# A nanobody against a Maricaulis DUF6916 protein

The target is a DUF6916 domain-containing protein from Maricaulis.

Target sequence: MKKTDQLTAQDFQALVGATFQLAHKPVSLDSVDIREAPTPEHRAPASITFVADEEIDVDHGTHLLSHPELGDHLLHIHRVNGGDKPTYELIIG

Starting nanobody, numbered sequentially rather than by an antibody scheme: QVQLVESGGGLVQAGGSLKVSCAASGRTSNIAALAWFRQAPGKEREFVSGILQTGIAYYADSVKGRFTISRDNTKNTVSLQMDSLKPEDTAVYYCAAVEVYPSGGSQRLQISYWGQGTQVTVSS

Computed backbone of the complex, before any changes:
């Protein structure tokens, strides 16, 4: 399992559509948006979007994101304006 | 456009093995990953396994060590070898394709294509 600071957009690519646990509640990985890196030596920034069936209380600081293949990670995940379902965003890079 | 067609489902006794396959055709150059999902009656569709073009594979915890995903690039086929099958593995198994496409200045990866599914039934 990778350390939290070693997570990359590639780690999420094969898990699009998979169920994660966010603060011990189920969410689905909806999409990965990868931006061009500012320079060749920088890791490309990515936005990882999750959707849930019910509102999850993610405020103040870091929250636990879990998947069996990636392990458990304390990450800054924010509620964002989405479509019809509660939507949460993780920024990496 | 991409078409995904599953095959290889059937009835098997608990402890047995089965291989399901998914043939991808059409404009496959933008497919970043292929995946298997399953849906049991009365349950939500759940991720089973995924594989990148590089061959790196991922598994749901419930199937790890029992299921093996593989891809054959010469046939544009992804397969799921399912060993040590249990009654709780009974489901319709769906192939899915993760497409990469431009979106708002970014490259977006999202599931864009699903197969119609193949039934796997594991009897006790």
């Amino acid at each position: 399992m990778k350390k939290t600071d070693q997570l990359t957009a590639q780690d999420f690519q094969a898990l699009v559509g998979a169920t994660f646990q966010l603060a011990h509640k189920p969410v689905s990985l909806d999409s990965v948006d990868i931006r061009e890196a500012p320079t060749p030596e920088h890791r490309a920034p990515a936005s990882i979007t999750f959707v849930a069936d019910e509102e999850i209380d993610v405020d103040h600081g870091t929250h636990l994101l879990s998947h069996p293949e990636l392990g458990d990670h304390l990450l800054h995940i924010h509620r964002v304006n989405g479509g019809d379902k509660p939507t949460y965003e993780l920024i990496i890079g | 456009q991409v078409q995904l067609v599953e095959s290889g489902g059937g009835l098997v006794q608990a402890g047995g093995s089965l291989k399901v396959s998914c043939a991808a055709s059409g404009r496959t150059s933008n497919i970043a990953a292929l995946a298997w999902f399953r849906q049991a009656p009365g349950k939500e569709r759940e991720f089973v396994s995924g594989i990148l073009q590089t061959g790196i594979a991922y598994y749901a915890d419930s199937v790890k060590g029992r299921f093996t995903i593989s891809r054959d690039n010469t046939k544009n086929t992804v397969s799921l070898q399912m060993d040590s099958l249990k009654p709780e593995d009974t489901a319709v198994y769906y192939c899915a394709a993760v497409e990469v496409y431009p979106s708002g200045g970014s490259q977006r990866l999202q599931i864009s294509y699903w197969g119609q599914g193949t039934q796997v039934t594991v009897s006790s």

All structures and binding outcomes here are predicted, not measured.

## CDR2 and the CDR3 strand

The first variant makes three swaps in the binder: Y58P, Y59F and S106D. Y58 lies against target A14, L15 and E69, the Y59 backbone hydrogen-bonds to that glutamate, and S106 meets target R35. The variant is inferior by the score, so the start remains the parent sequence. No reliable pose emerges; proline may distort the CDR2 backbone, though its effect is not isolated.

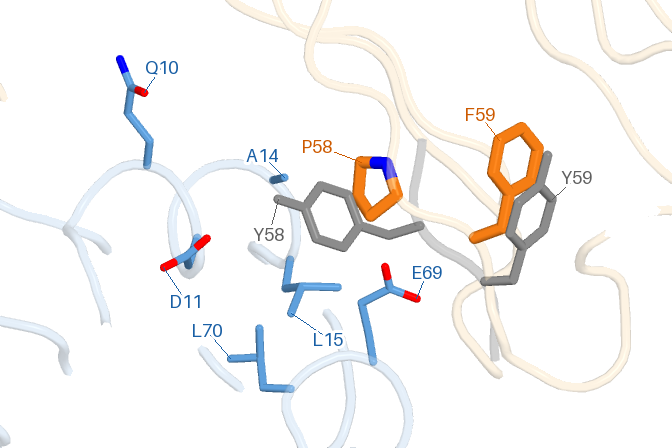
Y58P and Y59F near target A14, L15 and E69, with old side chains gray, new ones orange and target residues blue. Here and below, any dashes link polar atoms that lie close in one sampled model; the text follows the consensus of the predictions, so the two can differ.

Next come Q107R and Q110K in CDR3. Q107 pairs backbone to backbone with target I34, while Q110 hydrogen-bonds to target D30 and rests on target S31. Predicted affinity is higher, and this becomes the parent sequence. R107 keeps the backbone bond and adds packing against I34, and K110 forms a salt bridge with D30 while staying on S31. Positive charge plausibly suits this acidic strand, but either swap could be responsible.

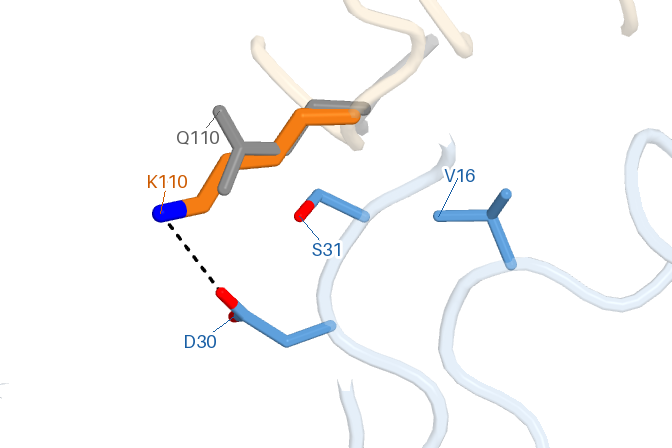
Q110K beside target V16, D30 and S31.

T54I, Y58H and S106R follow. T54 grazes target Q10, S106 skims target D33 to R35, and Y58, in this parent, also hydrogen-bonds to target D11. The set is predicted to impair binding and is dropped. H58 bonds to E69 instead of D11, and the binder's Y59 loses its backbone bond. R106 gains a salt bridge to D33 but sits near the positive R35, which may cancel the benefit.

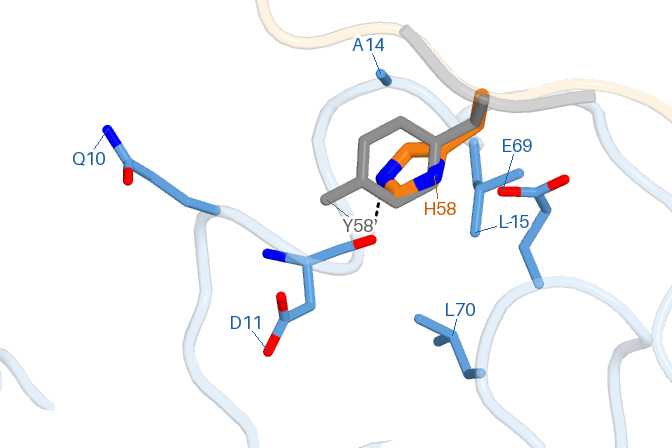
Y58H among target D11, A14, L15 and E69.

Y58K and K110H replace the tyrosine bonded to target D11 and the lysine paired with target D30. Predicted affinity is much lower. K58 makes a salt bridge with D11, but H110 hardly reaches the target, and binder R108 loses its salt bridge to target D33. Weaker charge pairing along CDR3 may be the cost, despite new hydrogen bonds from binder S106 and R108.

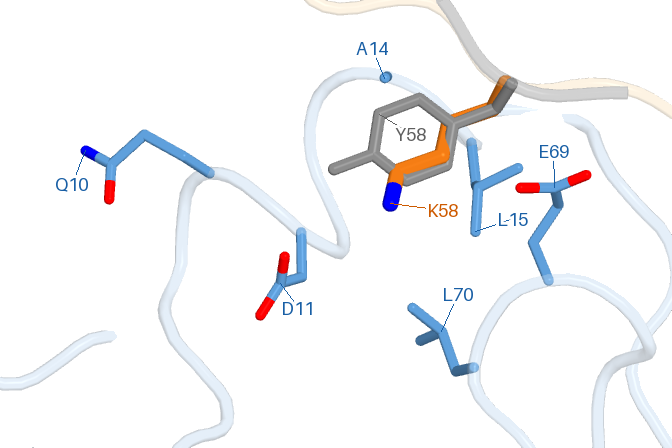
Y58K with target D11, A14, L15 and E69.

## Around the target's Q10 to V16 segment

G50A, L52W and Y58M all fall in CDR2. G50 just reaches target A14, L52 sits on target Q10, Q13 and A14, and Y58 bonds to target D11. The variant is far inferior by the score and cannot be placed with confidence. Tryptophan may be too large for the leucine's place against the helix.

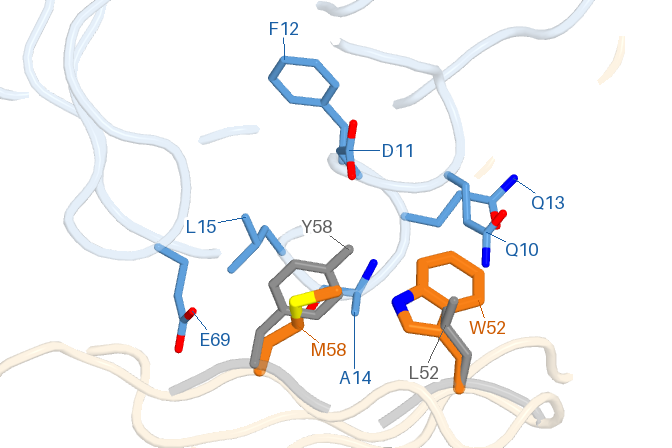
Y58M and L52W laid onto the parent's pose, near target Q10, D11, Q13 and A14.

I56T alters a light contact with target Q10, and R107S a residue that lies against target I34 and pairs with its backbone. Together they are predicted to be strongly deleterious. There is no dependable pose. Serine could still make the backbone bond, so lost side-chain packing or charge is a likelier cause.

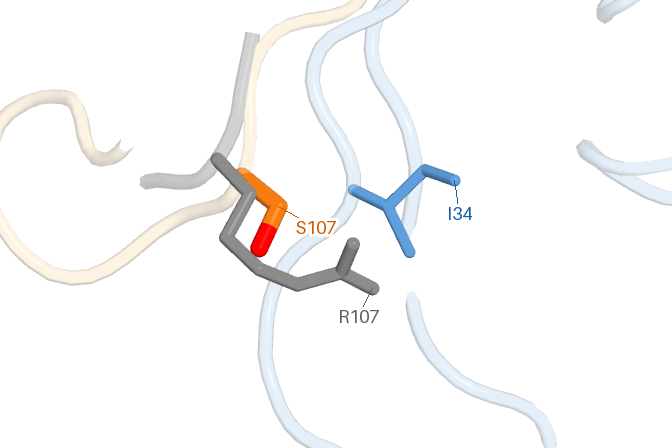
R107S beside target I34.

L52Q, Y58E and Y59H change the leucine on target Q10, Q13 and A14, and the tyrosines bonded to target D11 and E69. Predicted affinity falls sharply, leaving the pose uncertain. A glutamate at 58 would lie between two target carboxylates, so repulsion is a reasonable suspect.

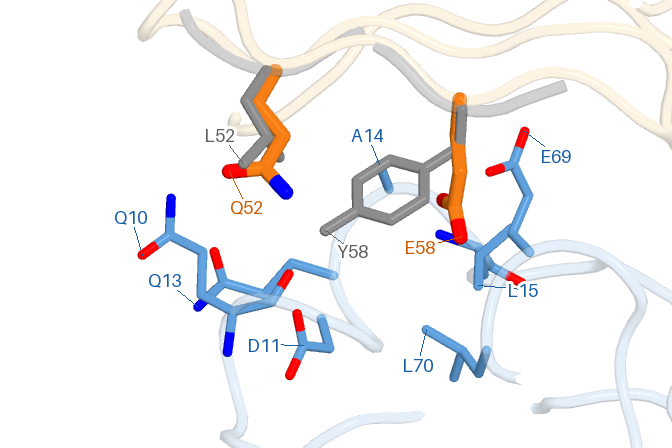
Y58E and L52Q on the parent's pose, with target Q10, D11, A14 and E69.

A33M, S103T and I111L involve faint contacts from A33 to target Q13 and A14 and from S103 to target D33, plus the packing of I111 on target V16. They are predicted to impair binding severely. No trustworthy complex is available to explain this, though methionine could crowd the helix.

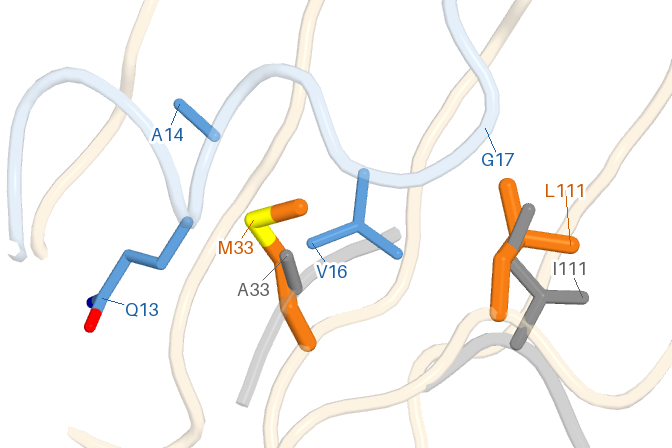
I111L and A33M near target Q13, A14 and V16.

Another variant combines T54V, Y59L and I111R, at residues that respectively brush target Q10, bond to target E69 and cover target V16. It is far inferior by the score. The pose is unresolved, but a charged arginine seems a poor partner for the nonpolar valine.

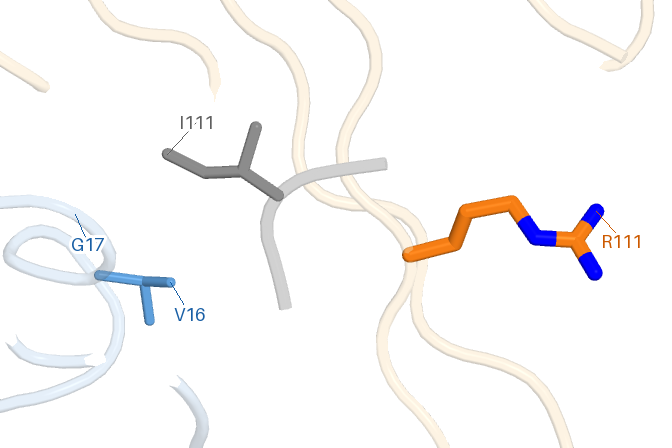
I111R on the parent's pose, beside target V16 and G17.

## Charged contacts at the helix and strand

T54D, Y58R and K110S replace the threonine grazing target Q10, the tyrosine bonded to target D11 and the lysine bridging to target D30. Predicted affinity is much higher, and all three swaps enter the parent sequence. D54 hydrogen-bonds to Q10, and R58 forms a salt bridge with D11 while still lying across target A14, L15 and E69. Binder I56 and F47 gain packing on target Q10 and G17, respectively. S110 makes little contact, so the D30 bridge appears dispensable here. Lysine at 58 also reached D11, which suggests that charge alone is not the explanation; arginine's broad guanidinium group or the accompanying swaps may make the difference.

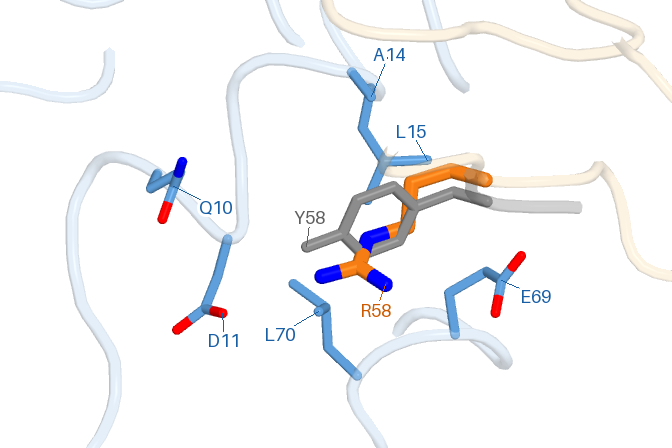
Y58R among target D11, A14, L15 and E69.

On this parent, G50W enlarges the glycine next to target A14, and R108D changes an arginine that rests on target S31 and pairs with target D33. The pair is predicted to be highly deleterious. No reliable pose remains, and either crowding at A14 or repulsion from D33 could account for that.

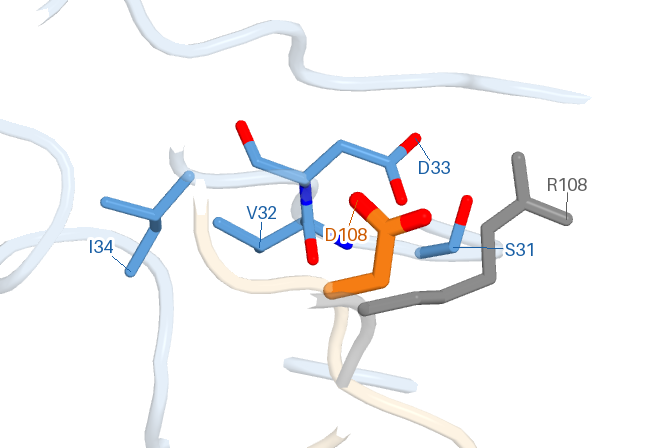
R108D on the parent's pose, along target S31 to I34.

I56S, A57H and R58H run consecutively along CDR2, where I56 leans on target Q10, A57 skims target E69 and R58 pairs with target D11. The result is far inferior by the score. H58 hydrogen-bonds to E69 and the D11 backbone, while S56 and H57 make only glancing contacts. The new bonds probably cannot replace the salt bridge and the isoleucine's packing.

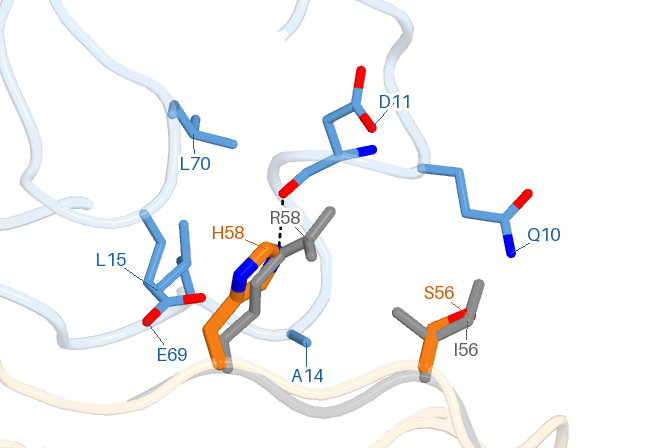
R58H and I56S near target Q10, D11 and E69.

## The binder residues facing target Q13 and A14

I56L and L109H change the isoleucine on target Q10 and a leucine that touches target Q13 while pairing with the backbone of target V32. Predicted affinity is far lower. The binder shifts: L56 has no stable contact, H109 loses the backbone pairing, and D54 loses its bond to Q10. The leucine at 109 may help hold CDR3 in register.

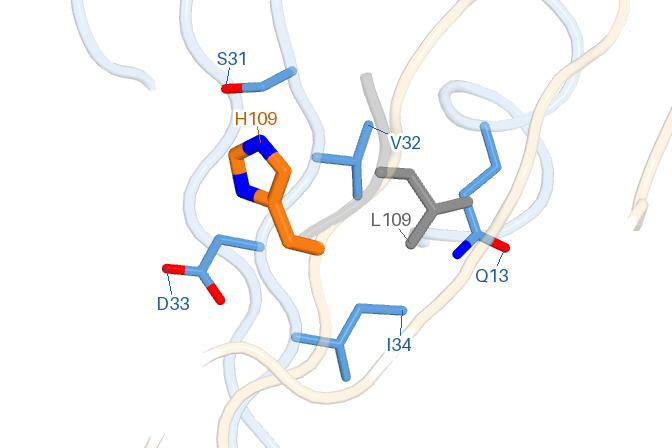
L109H beside target Q13, S31, V32 and D33.

G50R, I51Y and L109N alter two residues that lightly touch target A14, along with the leucine at target Q13 and V32. They are predicted to impair binding greatly. Without a credible pose, I can only suspect excess bulk in CDR2 and lost nonpolar packing at 109.

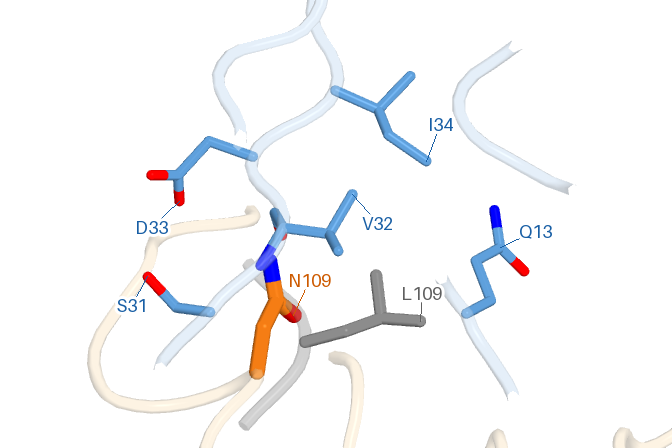
L109N on the parent's pose, near target Q13, V32 and I34.

G50N, R58D and S106T act on the contacts with target A14, D11 and R35, respectively. This variant is much inferior by the score, and its placement is uncertain. Aspartate at 58 would turn attraction to D11 into repulsion, consistent with the earlier glutamate variant.

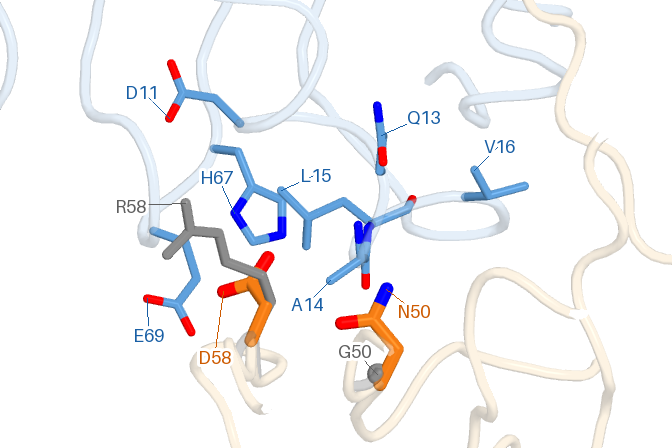
R58D and G50N on the parent's pose, with target D11, A14 and E69.

S106Y, at the serine against target R35, is paired with L109H, at the leucine against target Q13 and V32. The combination is predicted to be strongly deleterious. Yet Y106 lies on target D33 and R35, and H109 keeps the backbone pairing while adding hydrogen bonds to Q13 and V32. These local contacts do not explain the result. The pose does shift, as in the other H109 variant, and binder K64 loses its packing on target E69, so histidine may fit only at a cost elsewhere.

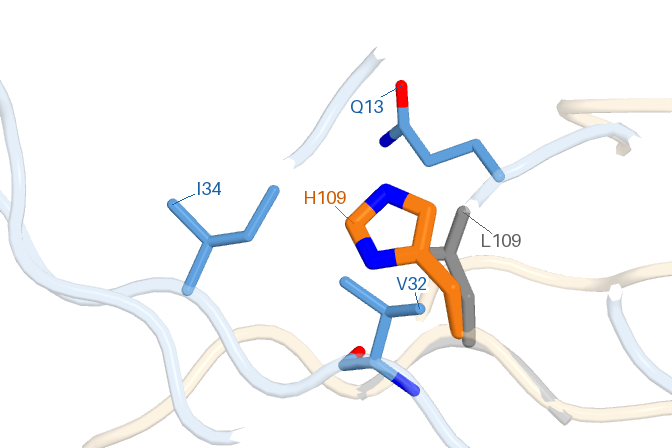
L109H with target Q13, V32 and I34.

L52D, R107S and R108K affect the packing on target Q10, Q13 and A14, the residue paired with target I34 and the salt bridge to target D33. Predicted affinity drops steeply, with no well-defined complex. Burying an aspartate against the helix is probably costly, although the CDR3 swaps may contribute.

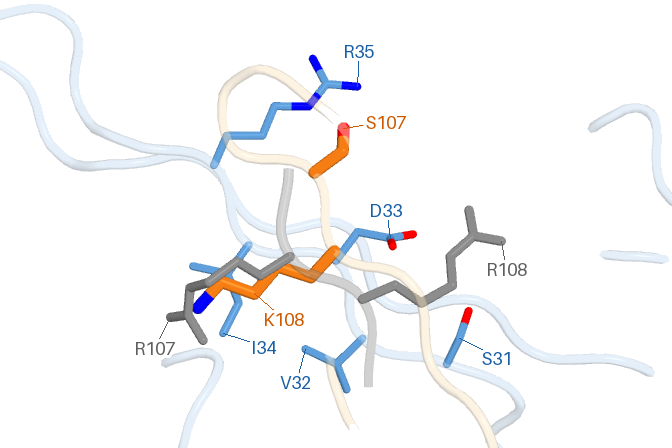
R108K and R107S on the parent's pose, along target S31 to R35.

G50D and L52T both face target A14, with L52 also covering target Q10 and Q13. The variant is far inferior by the score, so the parent sequence stands. No convincing pose forms, perhaps because a charge enters a tight space while the neighbouring nonpolar contact shrinks.

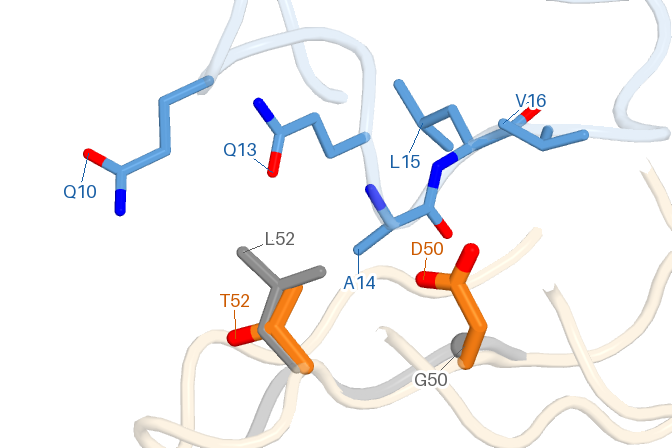
L52T and G50D on the parent's pose, near target Q10, Q13 and A14.

## The whole interface

The best design carries T54D, Y58R, Q107R and Q110S relative to the start. Its predicted affinity is much higher, and its interface is modelled with confidence.

Final sequence: QVQLVESGGGLVQAGGSLKVSCAASGRTSNIAALAWFRQAPGKEREFVSGILQDGIARYADSVKGRFTISRDNTKNTVSLQMDSLKPEDTAVYYCAAVEVYPSGGSRRLSISYWGQGTQVTVSS

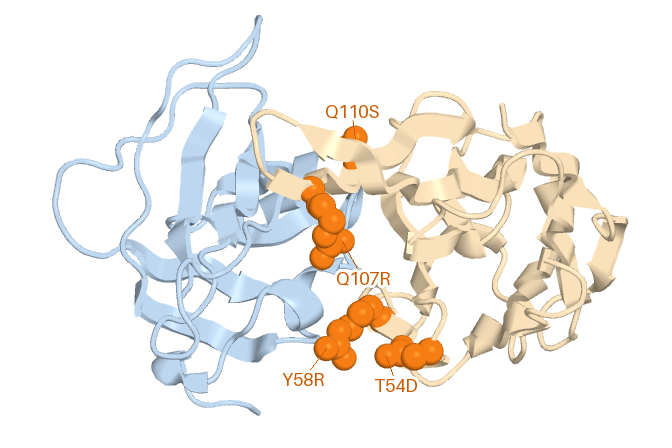
The final complex, with the target pale blue, the binder pale orange and side chains that differ from the start as orange spheres.

The predictions favor a binder that holds both the target's short helix and its D30 to I34 strand. In CDR2, they favor arginine at 58 for target D11 together with aspartate at 54 for target Q10, supported by nonpolar L52 and I56. In CDR3, they favor backbone pairing from R107 and L109 to target I34 and V32, arginine at 108 for target D33, and isoleucine at 111 over target V16. Position 110 can be a small serine. The binder's Y59 backbone and K64 hold target E69, and its F37 and F47 cover the area around target G17, though the framework residues are untested.

The predictions disfavor variants with an acid at binder position 58 or 108, a polar or bulky replacement for L52 or L109, or any of the side chains tried at G50. Extra hydrogen bonds do not appear to compensate for a shifted pose. Every variant combines swaps, so these preferences are inferences from combinations, with no single swap's effect isolated.